Nanobody design against a Cohaesibacter YdhG-like protein

The target is a YdhG-like domain-containing protein from Cohaesibacter, possibly one domain of it. Its site is mostly loops and strands, rich in basic side chains.

Target sequence: MTQSLDKMSKDVEAAFAAFPDPARMALLTVRRWIHEIAGARSDVGAIHEEVKWGQPSFATRPKTGCPIRLGMPKDGRSAALYVPCQSKLIAQLREHYDASPPANWQFEGKRAIHFDPTKPLPETELRHAITLGLTYYSAKRD

Starting nanobody, numbered sequentially along the chain: QVQLQESGGGLVQAGGSLRLSCAASGSITSDDEMGWYRQAPGKQREFVAISYDGGGDSAGSVKGRFTISRDNAKNTVYLQMNSLEPEDTAVYYCNVELDFESYWGQGTQVTVSA

The two are predicted to dock like this:
Amino acid sequence: MTQSLDKMSKDVEAAFAAFPDPARMALLTVRRWIHEIAGARSDVGAIHEEVKWGQPSFATRPKTGCPIRLGMPKDGRSAALYVPCQSKLIAQLREHYDASPPANWQFEGKRAIHFDPTKPLPETELRHAITLGLTYYSAKRD
Amino acid sequence: QVQLQESGGGLVQAGGSLRLSCAASGSITSDDEMGWYRQAPGKQREFVAISYDGGGDSAGSVKGRFTISRDNAKNTVYLQMNSLEPEDTAVYYCNVELDFESYWGQGTQVTVSA
Repeated sequence: MTQSLDKMSKDVEAAFAAFPDPARMALLTVRRWIHEIAGARSDVGAIHEEVKWGQPSFATRPKTGCPIRLGMPKDGRSAALYVPCQSKLIAQLREHYDASPPANWQFEGKRAIHFDPTKPLPETELRHAITLGLTYYSAKRD
Repeated sequence: QVQLQESGGGLVQAGGSLRLSCAASGSITSDDEMGWYRQAPGKQREFVAISYDGGGDSAGSVKGRFTISRDNAKNTVYLQMNSLEPEDTAVYYCNVELDFESYWGQGTQVTVSA
């Protein structure tokens, strides 16, 4: 048993269990990265997990960042990291990666990053996106 | 600030259809996620459908029977509910996410008789 399963509420656990593999394992890996980043940074609040819109959702308490959700797009093949459409995160990431796009990475509008869970995950780039999300407000103050 | 007004609930026989509406006031754009939850007596509130820019989705329990749509000019989201079953009986709540906060309507009752 992994540490992540021992700390989930029943609702969040069920939401992850409903994803088919390999997406479920990939999304649990991203969940682990969210907790690792939050635990390593003093400018990130404690992670509060819940289910929003049927998807695992990660908010910070206190509100240092914007919510992050994990799920699968309707295509049934990709995994995705969702951020609020009102945020500037997707635009920032597009600009940052314009000259050197990550492998296994596709933007959806202003709301999501898609990745193929059967391929190596873009760990560095996903950790970067998570960090920007979790520090969305704390970075602006500093 | 957002105010949400649901309408369209009522009593319907099994196999019938209803269309719910939720009109939002305030500074709502197509980027803002809007959708529906429901709560049956004695049960927890559950996700039904979400509308977002460029798409939408439904919970597995209602997939294929319920369709969400959005009229951005009117800041209104609709839930078309077909092939209704007694198990769909619940108070249906509109929800919008604005500025990373969740806003809820007062709810509209849907009752499906056998």

On the target, the site includes exposed Trp53, a pocket-like patch formed by Cys66, Pro67, Pro84, Tyr136 and Tyr137, a loop carrying Cys85 and Gln86, and the basic Lys52, Lys63, Arg69, Lys74, Lys110 and Arg111. All structures and binding outcomes here come from computation, not measurement. Substitutions are always in the binder, and each candidate is built on and compared with the current lead, initially the starting nanobody.

Candidate 1. For binding to the target, M34V, G56W and D99Q together are predicted to be very harmful. In the lead, binder Met34 grazes target Trp53, binder Gly56 makes a backbone hydrogen bond to target Lys74, and binder Asp99 lies near target Lys63 and Gln86. The variant has no reliable placement, and these light contacts do not explain why.

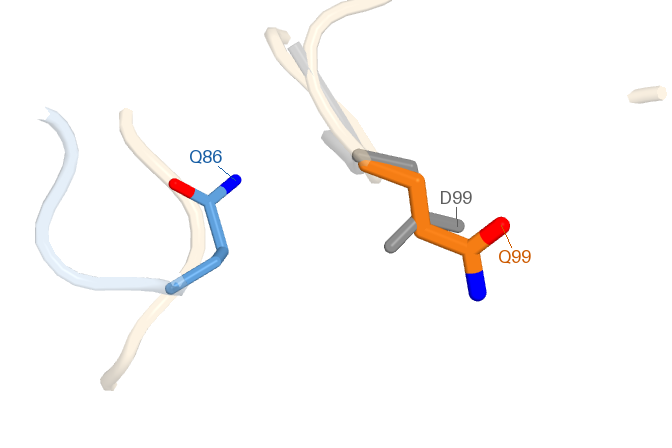
D99Q beside target Gln86, with the old side chain gray, the new one orange and target residues blue. Dashes in these pictures mark polar contacts in a single prediction; the text follows the consensus of the predictions, so the two can differ.

Candidate 2. E97R, F100I and S102V binding outlook: likely strongly negative, with no dependable pose. In the lead, binder Glu97 and Ser102 bond to target Lys52, while binder Phe100 fills the target's proline and tyrosine patch. Charge reversal beside a lysine, a lost hydroxyl and a lost ring are all plausible causes.

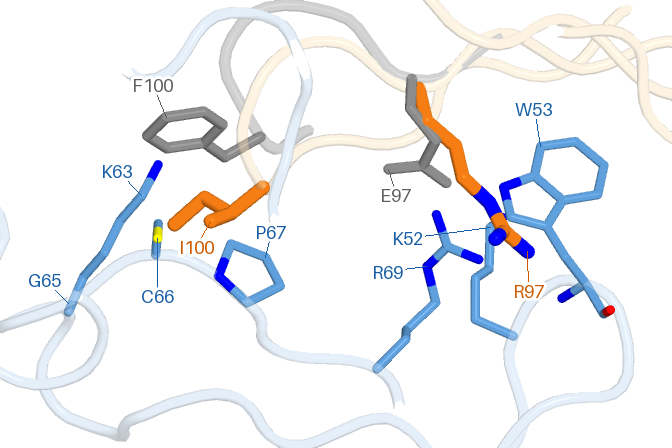
F100I and E97R overlaid on the lead's pose, near target Lys52, Trp53, Lys63 and Pro67.

Candidate 3. The model says D31S, D57R and E97V greatly weaken the interface, leaving the binding geometry uncertain. They remove the binder carboxylates that pair with target Lys110 and Lys52, and put an arginine near target Lys74. The combination probably suits this basic surface poorly.

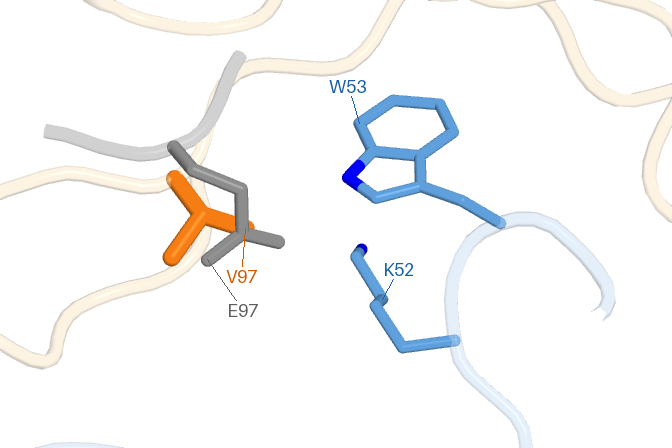
E97V overlaid on the lead's pose, beside target Lys52 and Trp53.

Candidate 4. The interaction made by the D31Q, G35V and D99H variant is predicted to lose much strength against the current lead, and no convincing complex emerges. Glutamine cannot keep binder Asp31's salt bridge to target Lys110. Valine may also crowd target Trp53, which binder Gly35 just reaches, and another acid disappears near target Lys63.

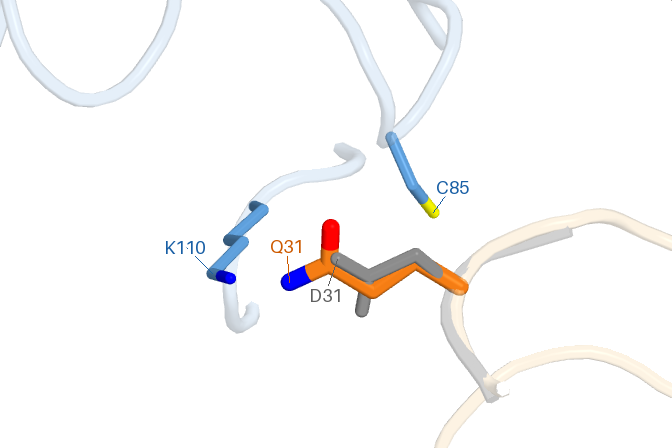
D31Q overlaid on the lead's pose, beside target Cys85 and Lys110.

Candidate 5. For binding, G35L, E97Q and E101Y are predicted to be very damaging, and the variant finds no settled position. Binder Glu97 and Glu101, both in CDR3, form salt bridges with target Lys52 and Lys63 that neutral replacements cannot make. Added bulk near target Trp53 could also contribute.

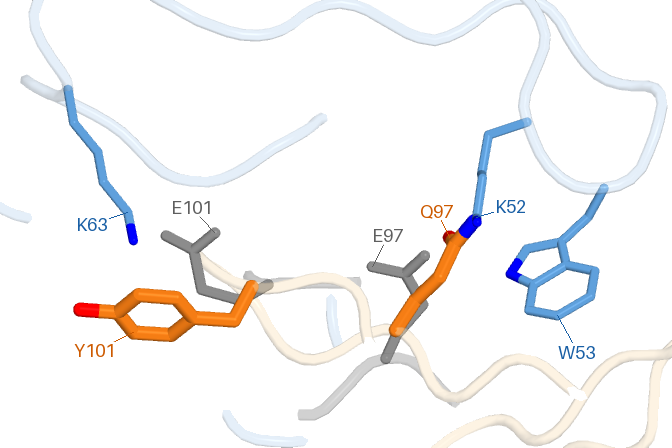
E97Q and E101Y overlaid on the lead's pose, with target Lys52, Trp53 and Lys63.

Candidate 6. N95E binding outlook: likely positive. Binder Asn95 hydrogen-bonds to target Lys52 and rests against target Trp53. Glutamate instead forms a salt bridge with the lysine and a hydrogen bond with the tryptophan, which probably explains the gain. Nearby, binder Glu33 trades its bonds to target Trp53 and Arg69 for one to the Cys85 backbone, and binder Asp31 reaches target Gln86 and Lys88. This becomes the current lead.

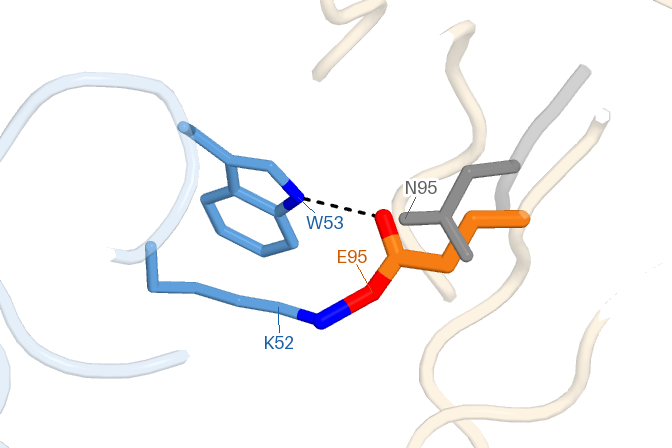
N95E beside target Lys52 and Trp53.

Candidate 7. The model says Y52I, G56I and S102N severely weaken the interface, giving no trustworthy pose. Binder Tyr52 in CDR2 lies against target Arg111 and hydrogen-bonds to it, and isoleucine has neither the ring nor the hydroxyl. The other substitutions may disturb bonds to target Lys74 and Lys52, so the cause cannot be isolated.

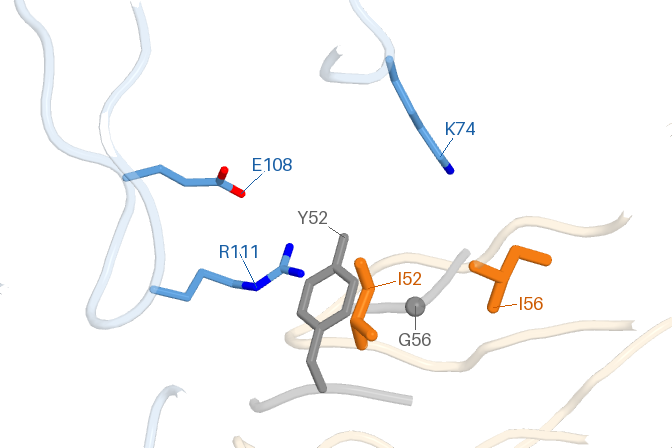
Y52I and G56I with target Lys74, Glu108 and Arg111.

Candidate 8. The interaction made by the G56Y variant is predicted to lose strength against the current lead. The binder's backbone hydrogen bond to target Lys74 survives, and the ring adds no contact, so the contacts leave the decline unexplained.

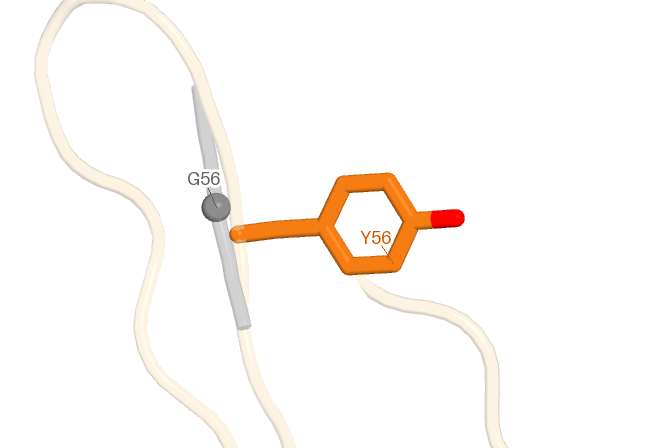
G56Y, with no target residue close enough to be drawn.

Candidate 9. For binding, D57T, D99N and F100R are predicted to be highly detrimental, with no clear docking position. In the lead, binder Asp99 now pairs with target Lys63 and hydrogen-bonds to target Tyr137, while binder Asp57 skims target Lys74. Removing both acids and replacing binder Phe100 with a cation probably suits neither the lysines nor the largely nonpolar patch.

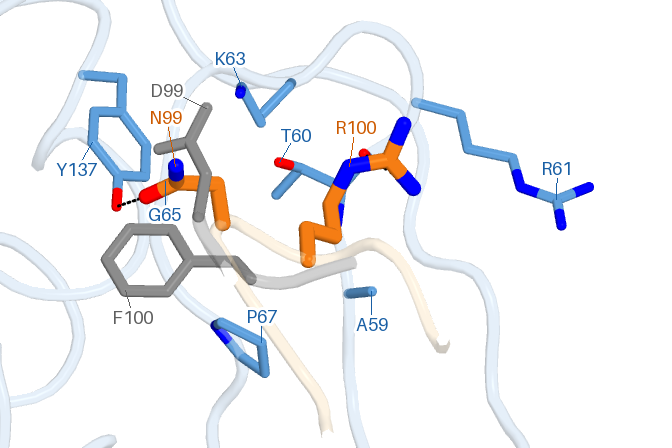
F100R and D99N near target Arg61, Lys63, Pro67 and Tyr137.

Candidate 10. Y52W, E95N and F100D binding outlook: likely strongly negative. The pose shifts. Binder Trp52 still lies against target Arg111 but loses the hydrogen bond, and binder Asn95 gives up the salt bridge to target Lys52. Binder Asp100 pairs with target Arg61 but leaves target Pro84, Tyr136 and Tyr137. The new charge pairs, including binder Glu33's with target Arg69 and Arg111, apparently cannot offset the losses.

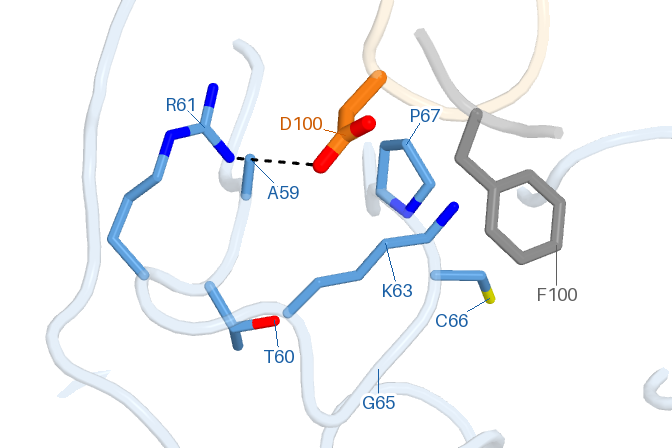
F100D near target Arg61, Lys63, Cys66 and Pro67.

Candidate 11. The model says D31S alone sharply weakens the interface, and it cannot place the variant with confidence. Binder Asp31 in CDR1 sits against target Cys85 and Gln86 and forms salt bridges with target Lys88 and Lys110. Serine is shorter and neutral, suggesting that the carboxylate is an important anchor. This substitution could by itself account for candidate 3.

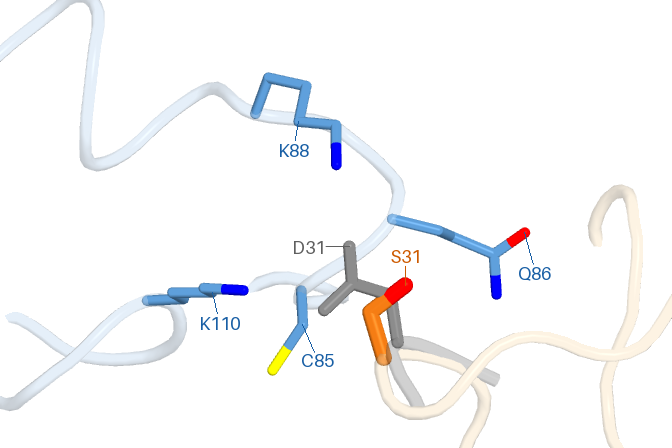
D31S overlaid on the lead's pose, with target Cys85, Gln86, Lys88 and Lys110.

Candidate 12. The interaction made by the D32T, G56Y and E97D variant is predicted to gain strength over the current lead. Binder Asp97 forms a salt bridge with target Lys52, which Glu97 no longer makes in the lead, and keeps the contacts with target Trp53 and Gln86. Binder Thr32 stays peripheral, Tyr56 keeps its backbone bond, and Asp31 loses target Lys88. Since G56Y alone is unfavorable, the shorter acid is a plausible but unproven source of the gain. All three substitutions are carried forward.

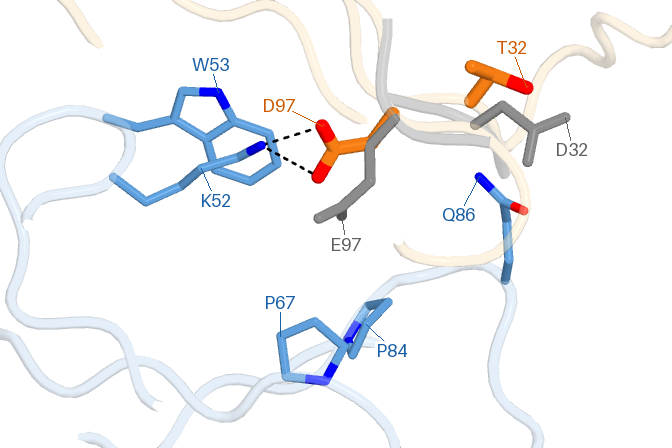
E97D and D32T with target Lys52, Trp53, Pro67, Pro84 and Gln86.

Candidate 13. For binding, E95Q, L98Y and F100I are predicted to be very harmful, and no pose is well supported. Glutamine removes the charge binder Glu95 offers target Lys52, and tyrosine adds bulk near target Gln86. Isoleucine probably covers less of the target's proline and tyrosine patch than binder Phe100 does, though the effects cannot be separated.

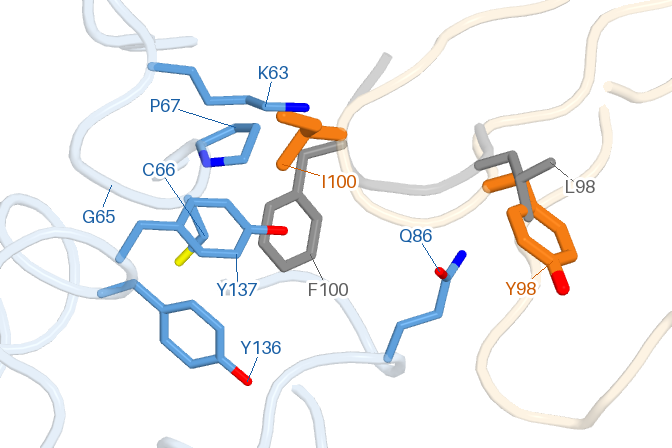
F100I and L98Y overlaid on the lead's pose, near target Pro67, Gln86, Tyr136 and Tyr137.

Candidate 14. D31Y binding outlook: likely negative. Binder Tyr31 spreads over target Cys85, Gln86 and Lys110 but loses aspartate's salt bridge to that lysine. The decline is milder than with serine in an earlier lead, suggesting that bulk partly compensates for the missing charge.

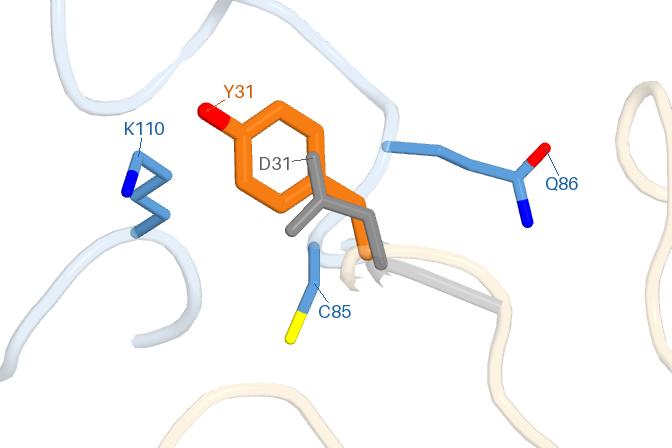
D31Y beside target Cys85, Gln86 and Lys110.

Candidate 15. The model says L98V leaves the interface about as strong as before. Both side chains only brush target Gln86, so trimming this one probably costs little. Binder Tyr52 gains a hydrogen bond to target Arg111, but the current lead stays.

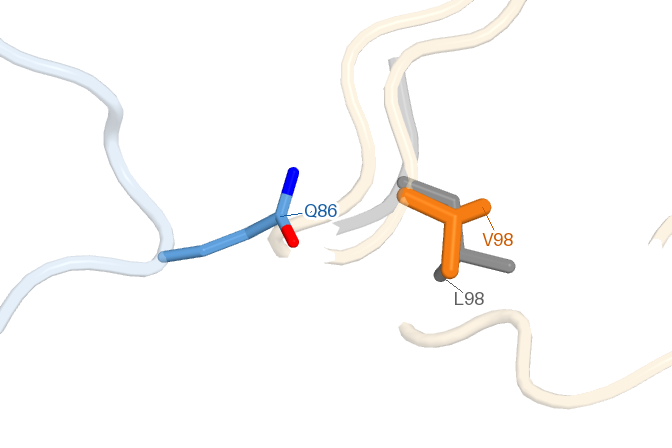
L98V beside target Gln86.

Candidate 16. The interaction made by the D53T, G55D and L98V variant is predicted to gain strength over the current lead. Binder Thr53 gives up aspartate's salt bridge to target Lys110 and nestles against that lysine and Cys85. Binder Asp55, where glycine had no steady contact, pairs with target Lys74 and Arg111. Binder Glu33 and Tyr52 also gain contacts. As L98V alone is neutral, the gain probably comes from the CDR2 pair. All three are kept.

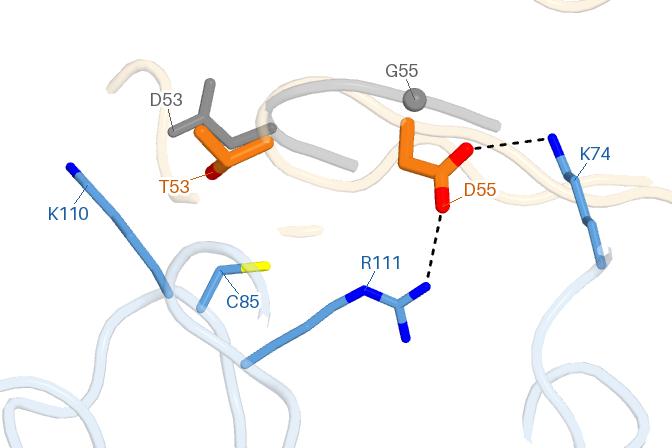
D53T and G55D with target Lys74, Cys85, Lys110 and Arg111.

Candidate 16 is the best design overall, carrying D32T, D53T, G55D, G56Y, N95E, E97D and L98V. It is predicted to bind far better than the start, with a confidently modelled interface.

Final sequence: QVQLQESGGGLVQAGGSLRLSCAASGSITSDTEMGWYRQAPGKQREFVAISYTGDYDSAGSVKGRFTISRDNAKNTVYLQMNSLEPEDTAVYYCEVDVDFESYWGQGTQVTVSA

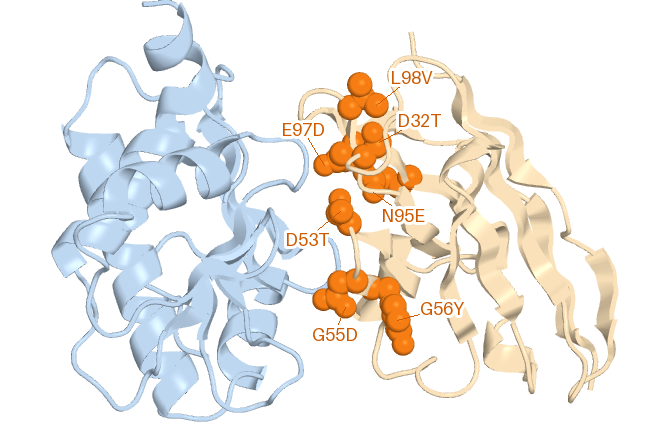
The final complex, with the target pale blue, the binder pale orange and side chains that differ from the start as orange spheres.

The predictions favor a binder that meets this target's basic residues with well-placed acids. Single substitutions give the clearest support for binder Asp31 at target Lys110 and binder Glu95 at target Lys52 and Trp53. The favored design also sets binder Asp97 and Ser102 at target Lys52, binder Glu101 at target Lys63, and binder Asp55 between target Lys74 and Arg111.

Aromatic and nonpolar side chains supply the modelled packing. Binder Tyr37, Phe47, Ile50 and Tyr52 surround target Trp53, and binder Phe100 occupies the proline and tyrosine patch, although none is tested alone. Binder position 98 tolerates leucine or valine.

The predictions argue against neutralizing binder positions 31, 95 or 97, adding positive charge, or replacing Phe100, with only position 31 and the gain at 95 resting on isolated changes. They give no reason to add bulk at binder position 56, even though its tyrosine is carried along.